A phenylalanine on one of the target's helices is the landmark of this site, with a proline beside it and a tyrosine and several polar loops nearby. The target is a phosphoesterase, possibly a single domain of it, and the binder is a 72-residue miniprotein. All structures and binding effects described here were inferred by computation, and none was observed in an experiment.

Target sequence: MLLVAVSDSHDNIAAIKKLGDALRSRGVSLVIHAGDWVSPFTARFLREAVGEGVRVVGVWGNNEGERPYFLEVAKKFNVEIAGDAAELEVAGRKIAVYHGTSPVLLKALAESGLYDIVIYGHTHQAVIEKRGRTLVVNPGELCGCLTGRSSYALINVEKLEVDLIYLT

Starting binder: QRLEDLPPRERRALKQRLRNAVNQAKRRGGPEFADLRPELFEIEYVSEDYQQLAVHDGRRYLVAYGQLRRVQ

A model of the two together, with the target as the first chain:
Amino acid sequence: MLLVAVSDSHDNIAAIKKLGDALRSRGVSLVIHAGDWVSPFTARFLREAVGEGVRVVGVWGNNEGERPYFLEVAKKFNVEIAGDAAELEVAGRKIAVYHGTSPVLLKALAESGLYDIVIYGHTHQAVIEKRGRTLVVNPGELCGCLTGRSSYALINVEKLEVDLIYLT
Amino acid sequence: QRLEDLPPRERRALKQRLRNAVNQAKRRGGPEFADLRPELFEIEYVSEDYQQLAVHDGRRYLVAYGQLRRVQ
């Protein structure tokens, strides 16, 4: 089972469209967005980019100011928003998603031993590391807005293998 | 389409989007963005795909693709 992790899209709709093009025909079942979508409009554009057959799950970052409206748009486009953090079980793997605004909370999740995968964002820096049994992944910034490099993570869930992929 | 023709929640979301784009431009650096204040922008036009034309101190900027660019 293939999942894609993204974060920190910051309203870069062109990057979202490029992501959709890159994922077309790759058999991706799940897209996880680790926060800082920013405006509600990105929920629509992410759905349109990845198509109807892909589950989309996201969490809040620290920059979503119109959350009630965001939830309305997300519902309309079948985008699941799990609040500040998400816990998923996918292909027998336990996955936590948290934006990472609090380093203390991120450390607690990453070092708890409860998860096979922890996905975060916030720093705009792509990271792949292991902490004990846990694969800890920051997909980098989808926006490319701070580093100049747009990226996402492609994860084989059963194998716990991660590829960091740059769109720019 | 004009900003005042949109529902209040859409206007707020577009203003927040502009604020984010300005702040990201200032964080990236460059002297052309250092003095920008998000609250002093006026959104002049919003396209159907939510690109925004905005004005600060007589200068026009485009908010597109999560980025702020001077266009005049």

In the starting model, the binder's first helix ran across the site, from the target's Tyr69 and Glu72, past Phe41, to the loop holding Cys145 and Leu146. A binder strand also met Phe41, and a binder loop lay against the target's Asp11, Asn12 and Ala14. Each candidate was a single edit to the current lead, the best design up to that point, and was compared with it.

## Candidate 1: Arg12→Gln

Arg12→Gln, in the binder's first helix, was disfavored by the calculation. The arginine had rested against the target's Glu66 and formed a salt bridge with it. Neutral glutamine cannot supply that charge pairing, a plausible cause, although its placement was too uncertain to say what it did instead.

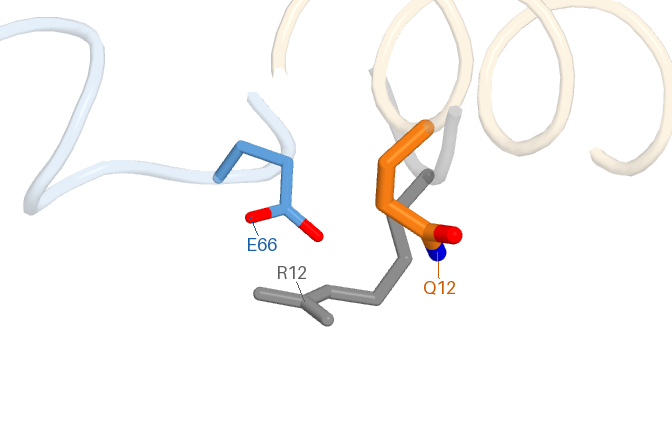
Arg12→Gln beside Glu66, with the old side chain in gray, the new one in orange and target residues in blue. In every panel, a dashed line is a polar contact in that particular model; a bond that most other predictions lack is treated as absent in the text.

## Candidate 2: Tyr65→Asp

The calculation favored Tyr65→Asp, in the binder's loop, and this became the current lead. Tyrosine had touched the target's Ala14 and hydrogen-bonded to Asn12 through its own backbone. Aspartate touched both and bonded to the backbone of Ala14. A short carboxylate is a good acceptor for an exposed backbone NH, which may have outweighed the loss of a hydrogen bond between binder Glu10 and target Tyr69.

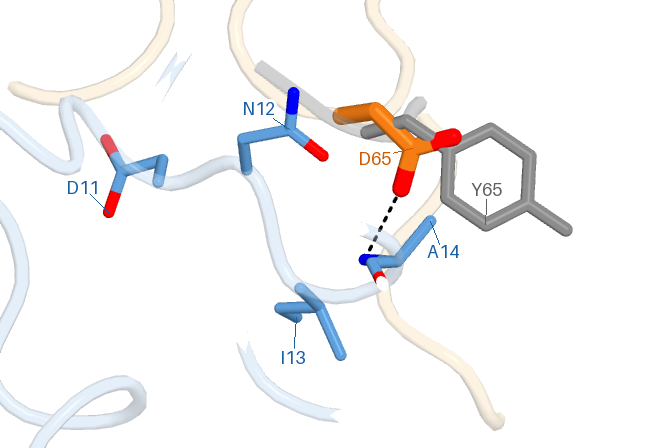
Tyr65→Asp with the target's Asp11, Asn12, Ile13 and Ala14.

## Candidate 3: Tyr50→Leu

Tyr50→Leu, on the binder's second strand, was neither favored nor disfavored, so tyrosine stayed. Both side chains lay against the target's Phe41 and Phe45. This patch seemed to need a hydrophobic partner without insisting on an aromatic ring.

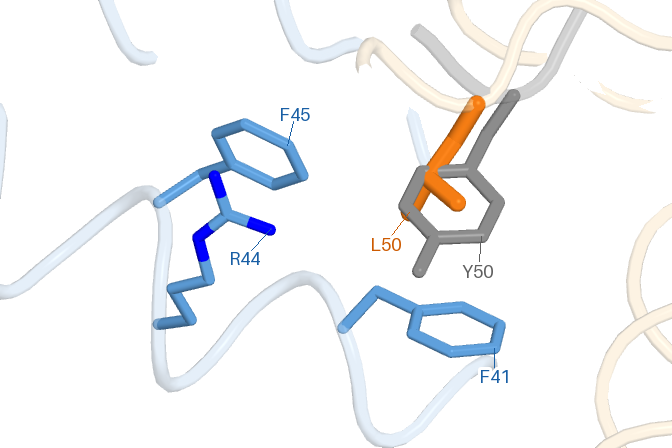
Tyr50→Leu with the target's Phe41, Arg44 and Phe45.

## Candidate 4: Arg28→Glu

Arg28→Glu, far along the binder's first helix, came out disfavored. Arginine had hydrogen-bonded to the backbone of the target's Cys145, whereas glutamate only leaned on Leu146 and had no donor to offer a backbone carbonyl. Binder Asn20 also lost a hydrogen bond to target His10, so the cost may have extended beyond the edited position.

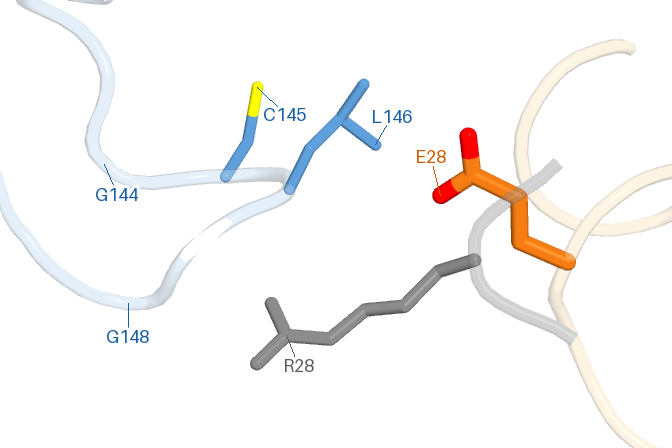
Arg28→Glu with the target's Gly144, Cys145, Leu146 and Gly148.

## Candidate 5: Arg12→Tyr

The calculation disfavored Arg12→Tyr in the binder's helix. Tyrosine kept the contact with the target's Glu66 but gave up the salt bridge. Taken with the glutamine result, this suggested that the positive charge mattered and that simply covering Glu66 was no substitute.

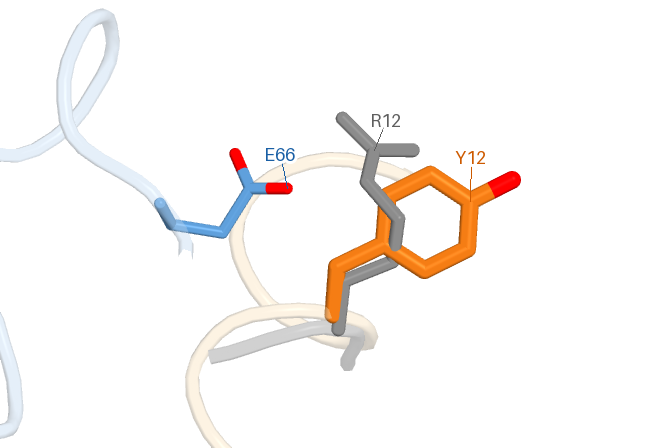
Arg12→Tyr with the target's Glu66.

## Candidate 6: Ala13→Val

Ala13→Val, in the same binder helix, was strongly favored and gave a new current lead. Valine sat among the same target residues as alanine: Pro40, Phe41, Glu66 and Tyr69. Its extra methyl groups probably filled this largely hydrophobic hollow more snugly.

Contacts shifted along the helix too. Binder Asn20 settled against target His10 and gained a hydrogen bond to its backbone, and binder Gln24 reached Cys145. Meanwhile, binder Glu10 and Leu14 left Phe41, and Arg17 left Asp11.

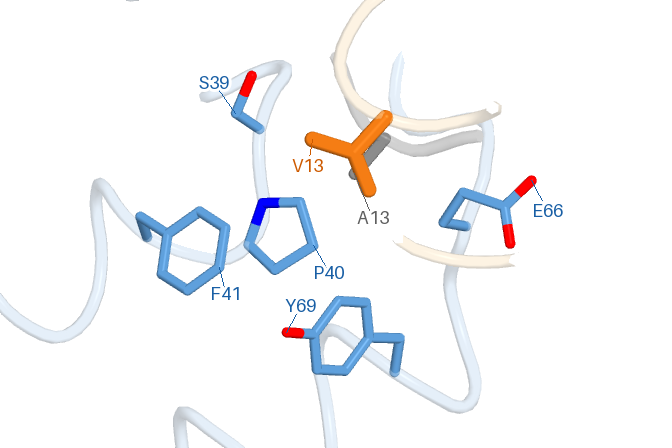
Ala13→Val among the target's Ser39, Pro40, Phe41, Glu66 and Tyr69.

## Candidate 7: Arg28→Gln

With Arg28→Gln, the binder was strongly disfavored by the calculation. The backbone hydrogen bond to the target's Cys145 disappeared, and the shorter glutamine only grazed Cys145 and Leu146. Binder Asn20 also lost its hydrogen bonds and packing with target His10, which may explain the size of the drop. A new salt bridge between binder Arg17 and target Asp11 did not make up for it.

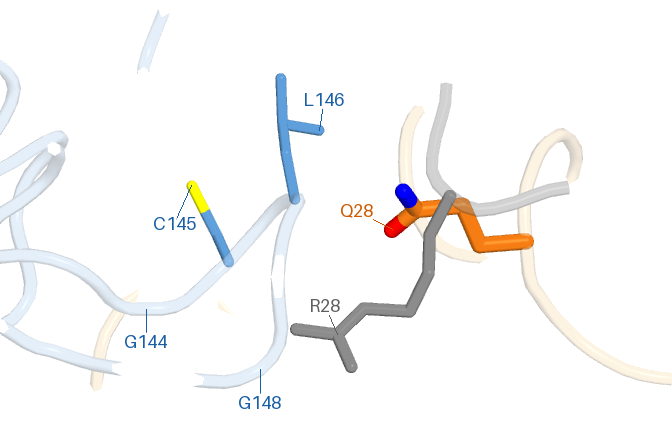
Arg28→Gln with the target's Gly144, Cys145, Leu146 and Gly148.

## Candidate 8: Arg17→Phe

Arg17→Phe, midway along the binder's helix, was heavily disfavored. Arginine had rested on the target's Ser39, while the ring lay against Asp11, Ile13 and Phe41. New polar contacts appeared elsewhere, including a salt bridge from binder Asp49 to target Arg44, but binder Asn20 let go of His10 and bonded to Asp11 instead. A rigid, greasy ring beside a carboxylate may have upset the seating of the helix.

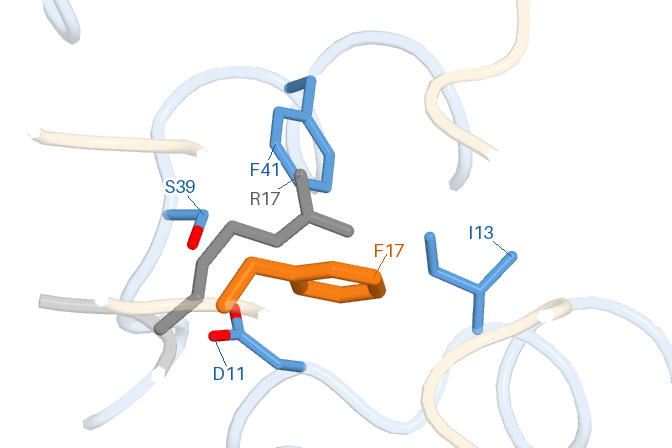
Arg17→Phe with the target's Asp11, Ile13, Ser39 and Phe41.

## Candidate 9: Arg9→Asn

The calculation disfavored Arg9→Asn, near the start of the binder's helix. Arginine had lain on the target's Tyr69 and formed a salt bridge with Glu72, whereas asparagine hardly reached the tyrosine. It probably lacked both the length and the charge for this spot.

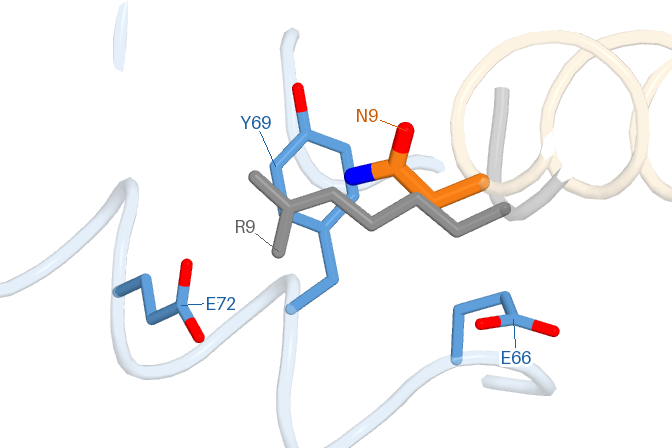
Arg9→Asn with the target's Glu66, Tyr69 and Glu72.

## Candidate 10: Arg17→Glu

Arg17→Glu in the binder was disfavored by a wide margin. Where arginine had touched the target's Ser39, glutamate hydrogen-bonded to it and also met Phe41, but it brought a negative charge up against Asp11. Repulsion was a likely contributor. As with phenylalanine, binder Asn20 also lost its hydrogen bonds to target His10.

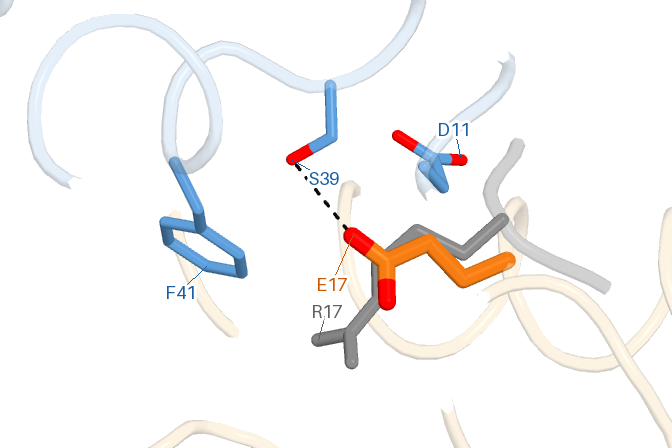
Arg17→Glu with the target's Asp11, Ser39 and Phe41.

## Candidate 11: Arg17→Ser

Arg17→Ser was favored by the calculation and became the current lead. The binder traded arginine's contact with the target's Ser39 for a hydrogen bond to Asp11, with no contact changes elsewhere. A small hydroxyl could apparently satisfy the carboxylate while leaving binder Asn20 in place on His10.

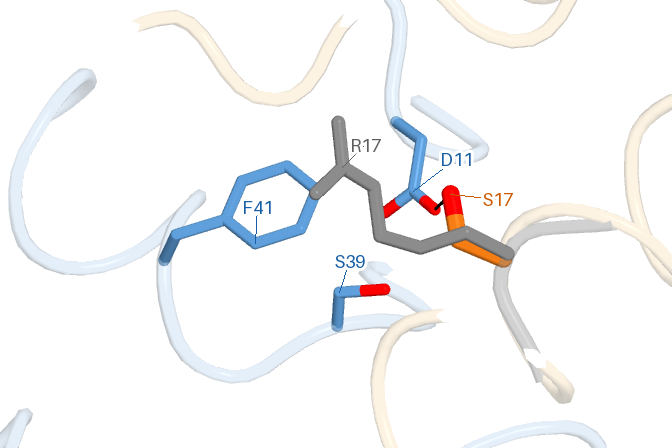
Arg17→Ser with the target's Asp11, Ser39 and Phe41.

## Candidate 12: Ser17→Ile

The binder edit Ser17→Ile came out disfavored. Isoleucine touched the target's Asp11, Ser39 and Phe41 but could not replace serine's hydrogen bond to Asp11. Binder Asn20 lost its packing and backbone bond with His10, and binder Glu10 lost the bond to Tyr69 that it had regained in the current lead. More contact at this position seemed to come at the expense of polar interactions along the helix.

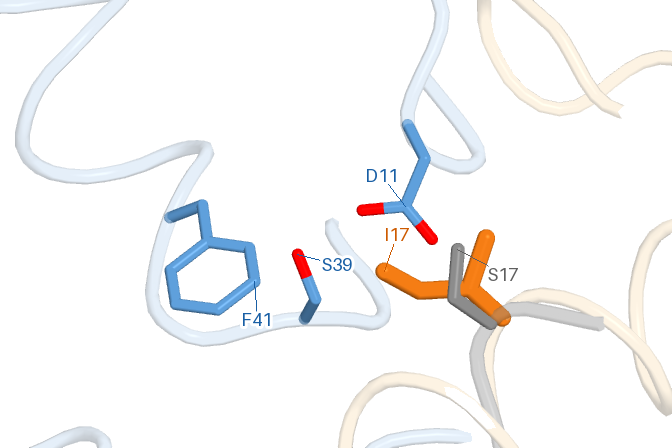
Ser17→Ile with the target's Asp11, Ser39 and Phe41.

## Candidate 13: Val13→Tyr

The calculation disfavored Val13→Tyr in the binder's helix. Tyrosine met the same target residues as valine (Pro40, Phe41, Glu66 and Tyr69), so the identity of its neighbors did not explain the result. The ring may have been too large for the hollow, and binder Asn20 did lose its packing against target His10.

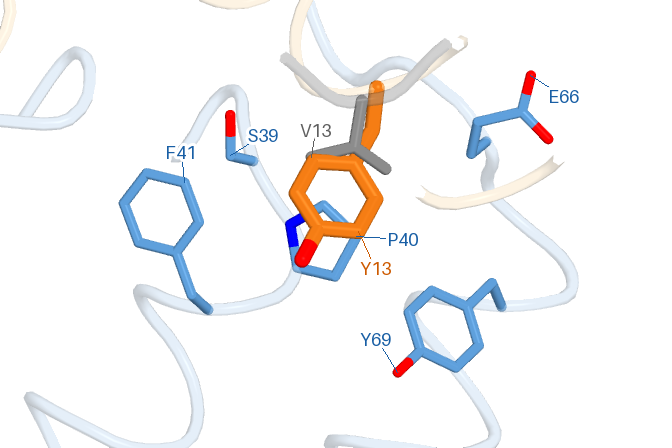
Val13→Tyr among the target's Ser39, Pro40, Phe41, Glu66 and Tyr69.

## Candidate 14: Gln24→Phe

Gln24→Phe, later in the binder's helix, made no real difference to the calculation, and glutamine was kept. The ring retained the contacts with the target's His10 and Cys145 and added His124 and Leu146, while binder Asn20 stopped packing on His10. There was room for bulk here, but no evident reward.

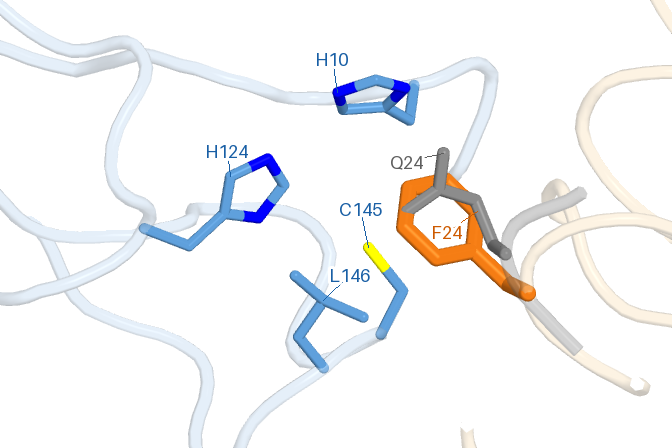
Gln24→Phe with the target's His10, His124, Cys145 and Leu146.

## Candidate 15: Val13→Gln

Val13→Gln in the binder was disfavored. Glutamine still touched the target's Pro40, Phe41 and Tyr69, but it lost Glu66 and placed a polar amide among hydrophobic groups without gaining a hydrogen bond. Since valine also outdid alanine and tyrosine, the hollow appeared to select for both moderate size and nonpolar character.

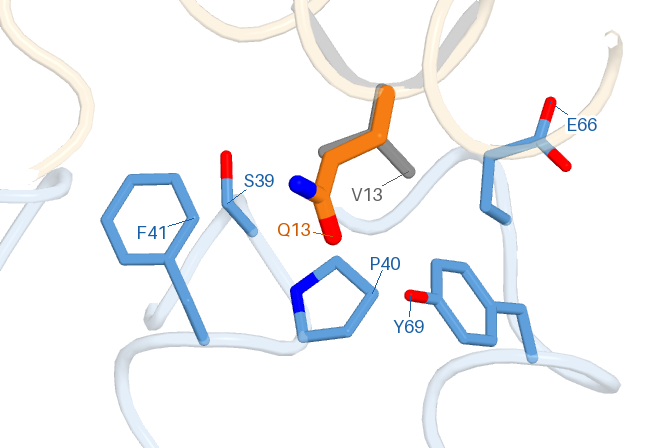
Val13→Gln among the target's Ser39, Pro40, Phe41, Glu66 and Tyr69.

## Candidate 16: Gln16→Met

The calculation was indifferent to Gln16→Met in the binder's helix, leaving the current lead unchanged. Glutamine had touched the target's Gly65, and methionine spread over Val38, Ser39 and Glu66 as well. Much of that surface is polar, which may be why covering it with a hydrophobic chain brought no gain.

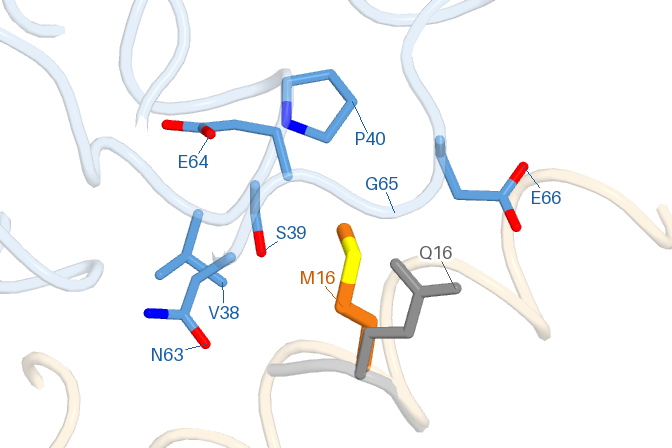
Gln16→Met with the target's Val38, Ser39, Gly65 and Glu66.

## Candidate 17: Arg28→Tyr

Arg28→Tyr in the binder was disfavored by the calculation. In the current lead, arginine only skimmed the target loop around Cys145, so its earlier hydrogen bond could not account for this result. Tyrosine settled on Leu146, but binder Arg27 lost that same contact, and binder Asn20 and Gln24 stopped packing on target His10. All the replacements at position 28 loosened contacts with His10, hinting that arginine helped indirectly, through how the helix sat.

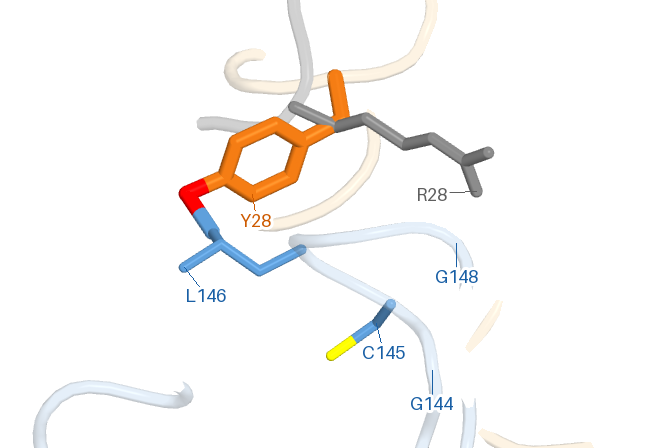
Arg28→Tyr with the target's Gly144, Cys145, Leu146 and Gly148.

## What this target wants from a binder

The best design overall was candidate 11, which carried Tyr65→Asp, Ala13→Val and Arg17→Ser. The calculation strongly favored it over the starting binder and placed its interface with confidence.

Final binder: QRLEDLPPRERRVLKQSLRNAVNQAKRRGGPEFADLRPELFEIEYVSEDYQQLAVHDGRRYLVADGQLRRVQ

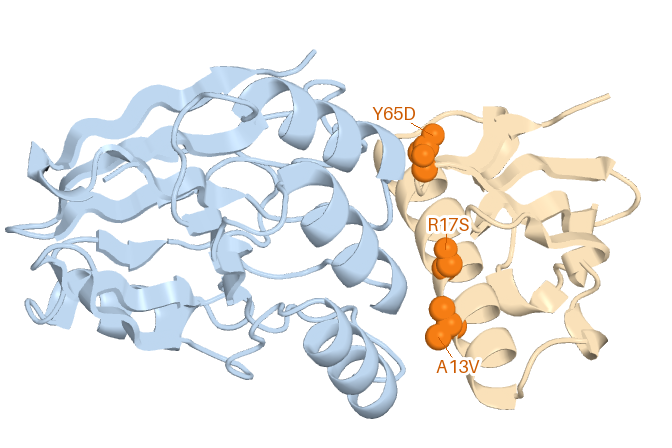
The final complex, with the target in pale blue, the binder in pale orange and the side chains that differ from the start as orange spheres.

The predictions favored a compact hydrophobic side chain at binder position 13, in the hollow formed by the target's Pro40, Phe41, Glu66 and Tyr69. Valine there gave the one large gain. They also favored arginines at binder positions 9 and 12, facing Glu72 and Glu66, a small hydrogen-bond donor at 17 for Asp11, and aspartate at 65 against the backbone of Ala14. Arginine was preferred at 28 too, for less clear reasons.

Binder Asn20 was never edited, but its hydrogen bonds to the target's His10 were lost in every strongly disfavored candidate, so they looked worth protecting. Binder position 50 accepted either tyrosine or leucine against Phe41 and Phe45, while extra hydrophobic contact at 16 or 24 brought no predicted benefit.

The predictions argued against bulky or polar side chains at binder position 13, acidic or large hydrophobic ones beside the target's Asp11, and giving up the salt bridges to Glu66 and Glu72. Overall, they favored a close fit and well-matched polar partners over simply touching more of the target.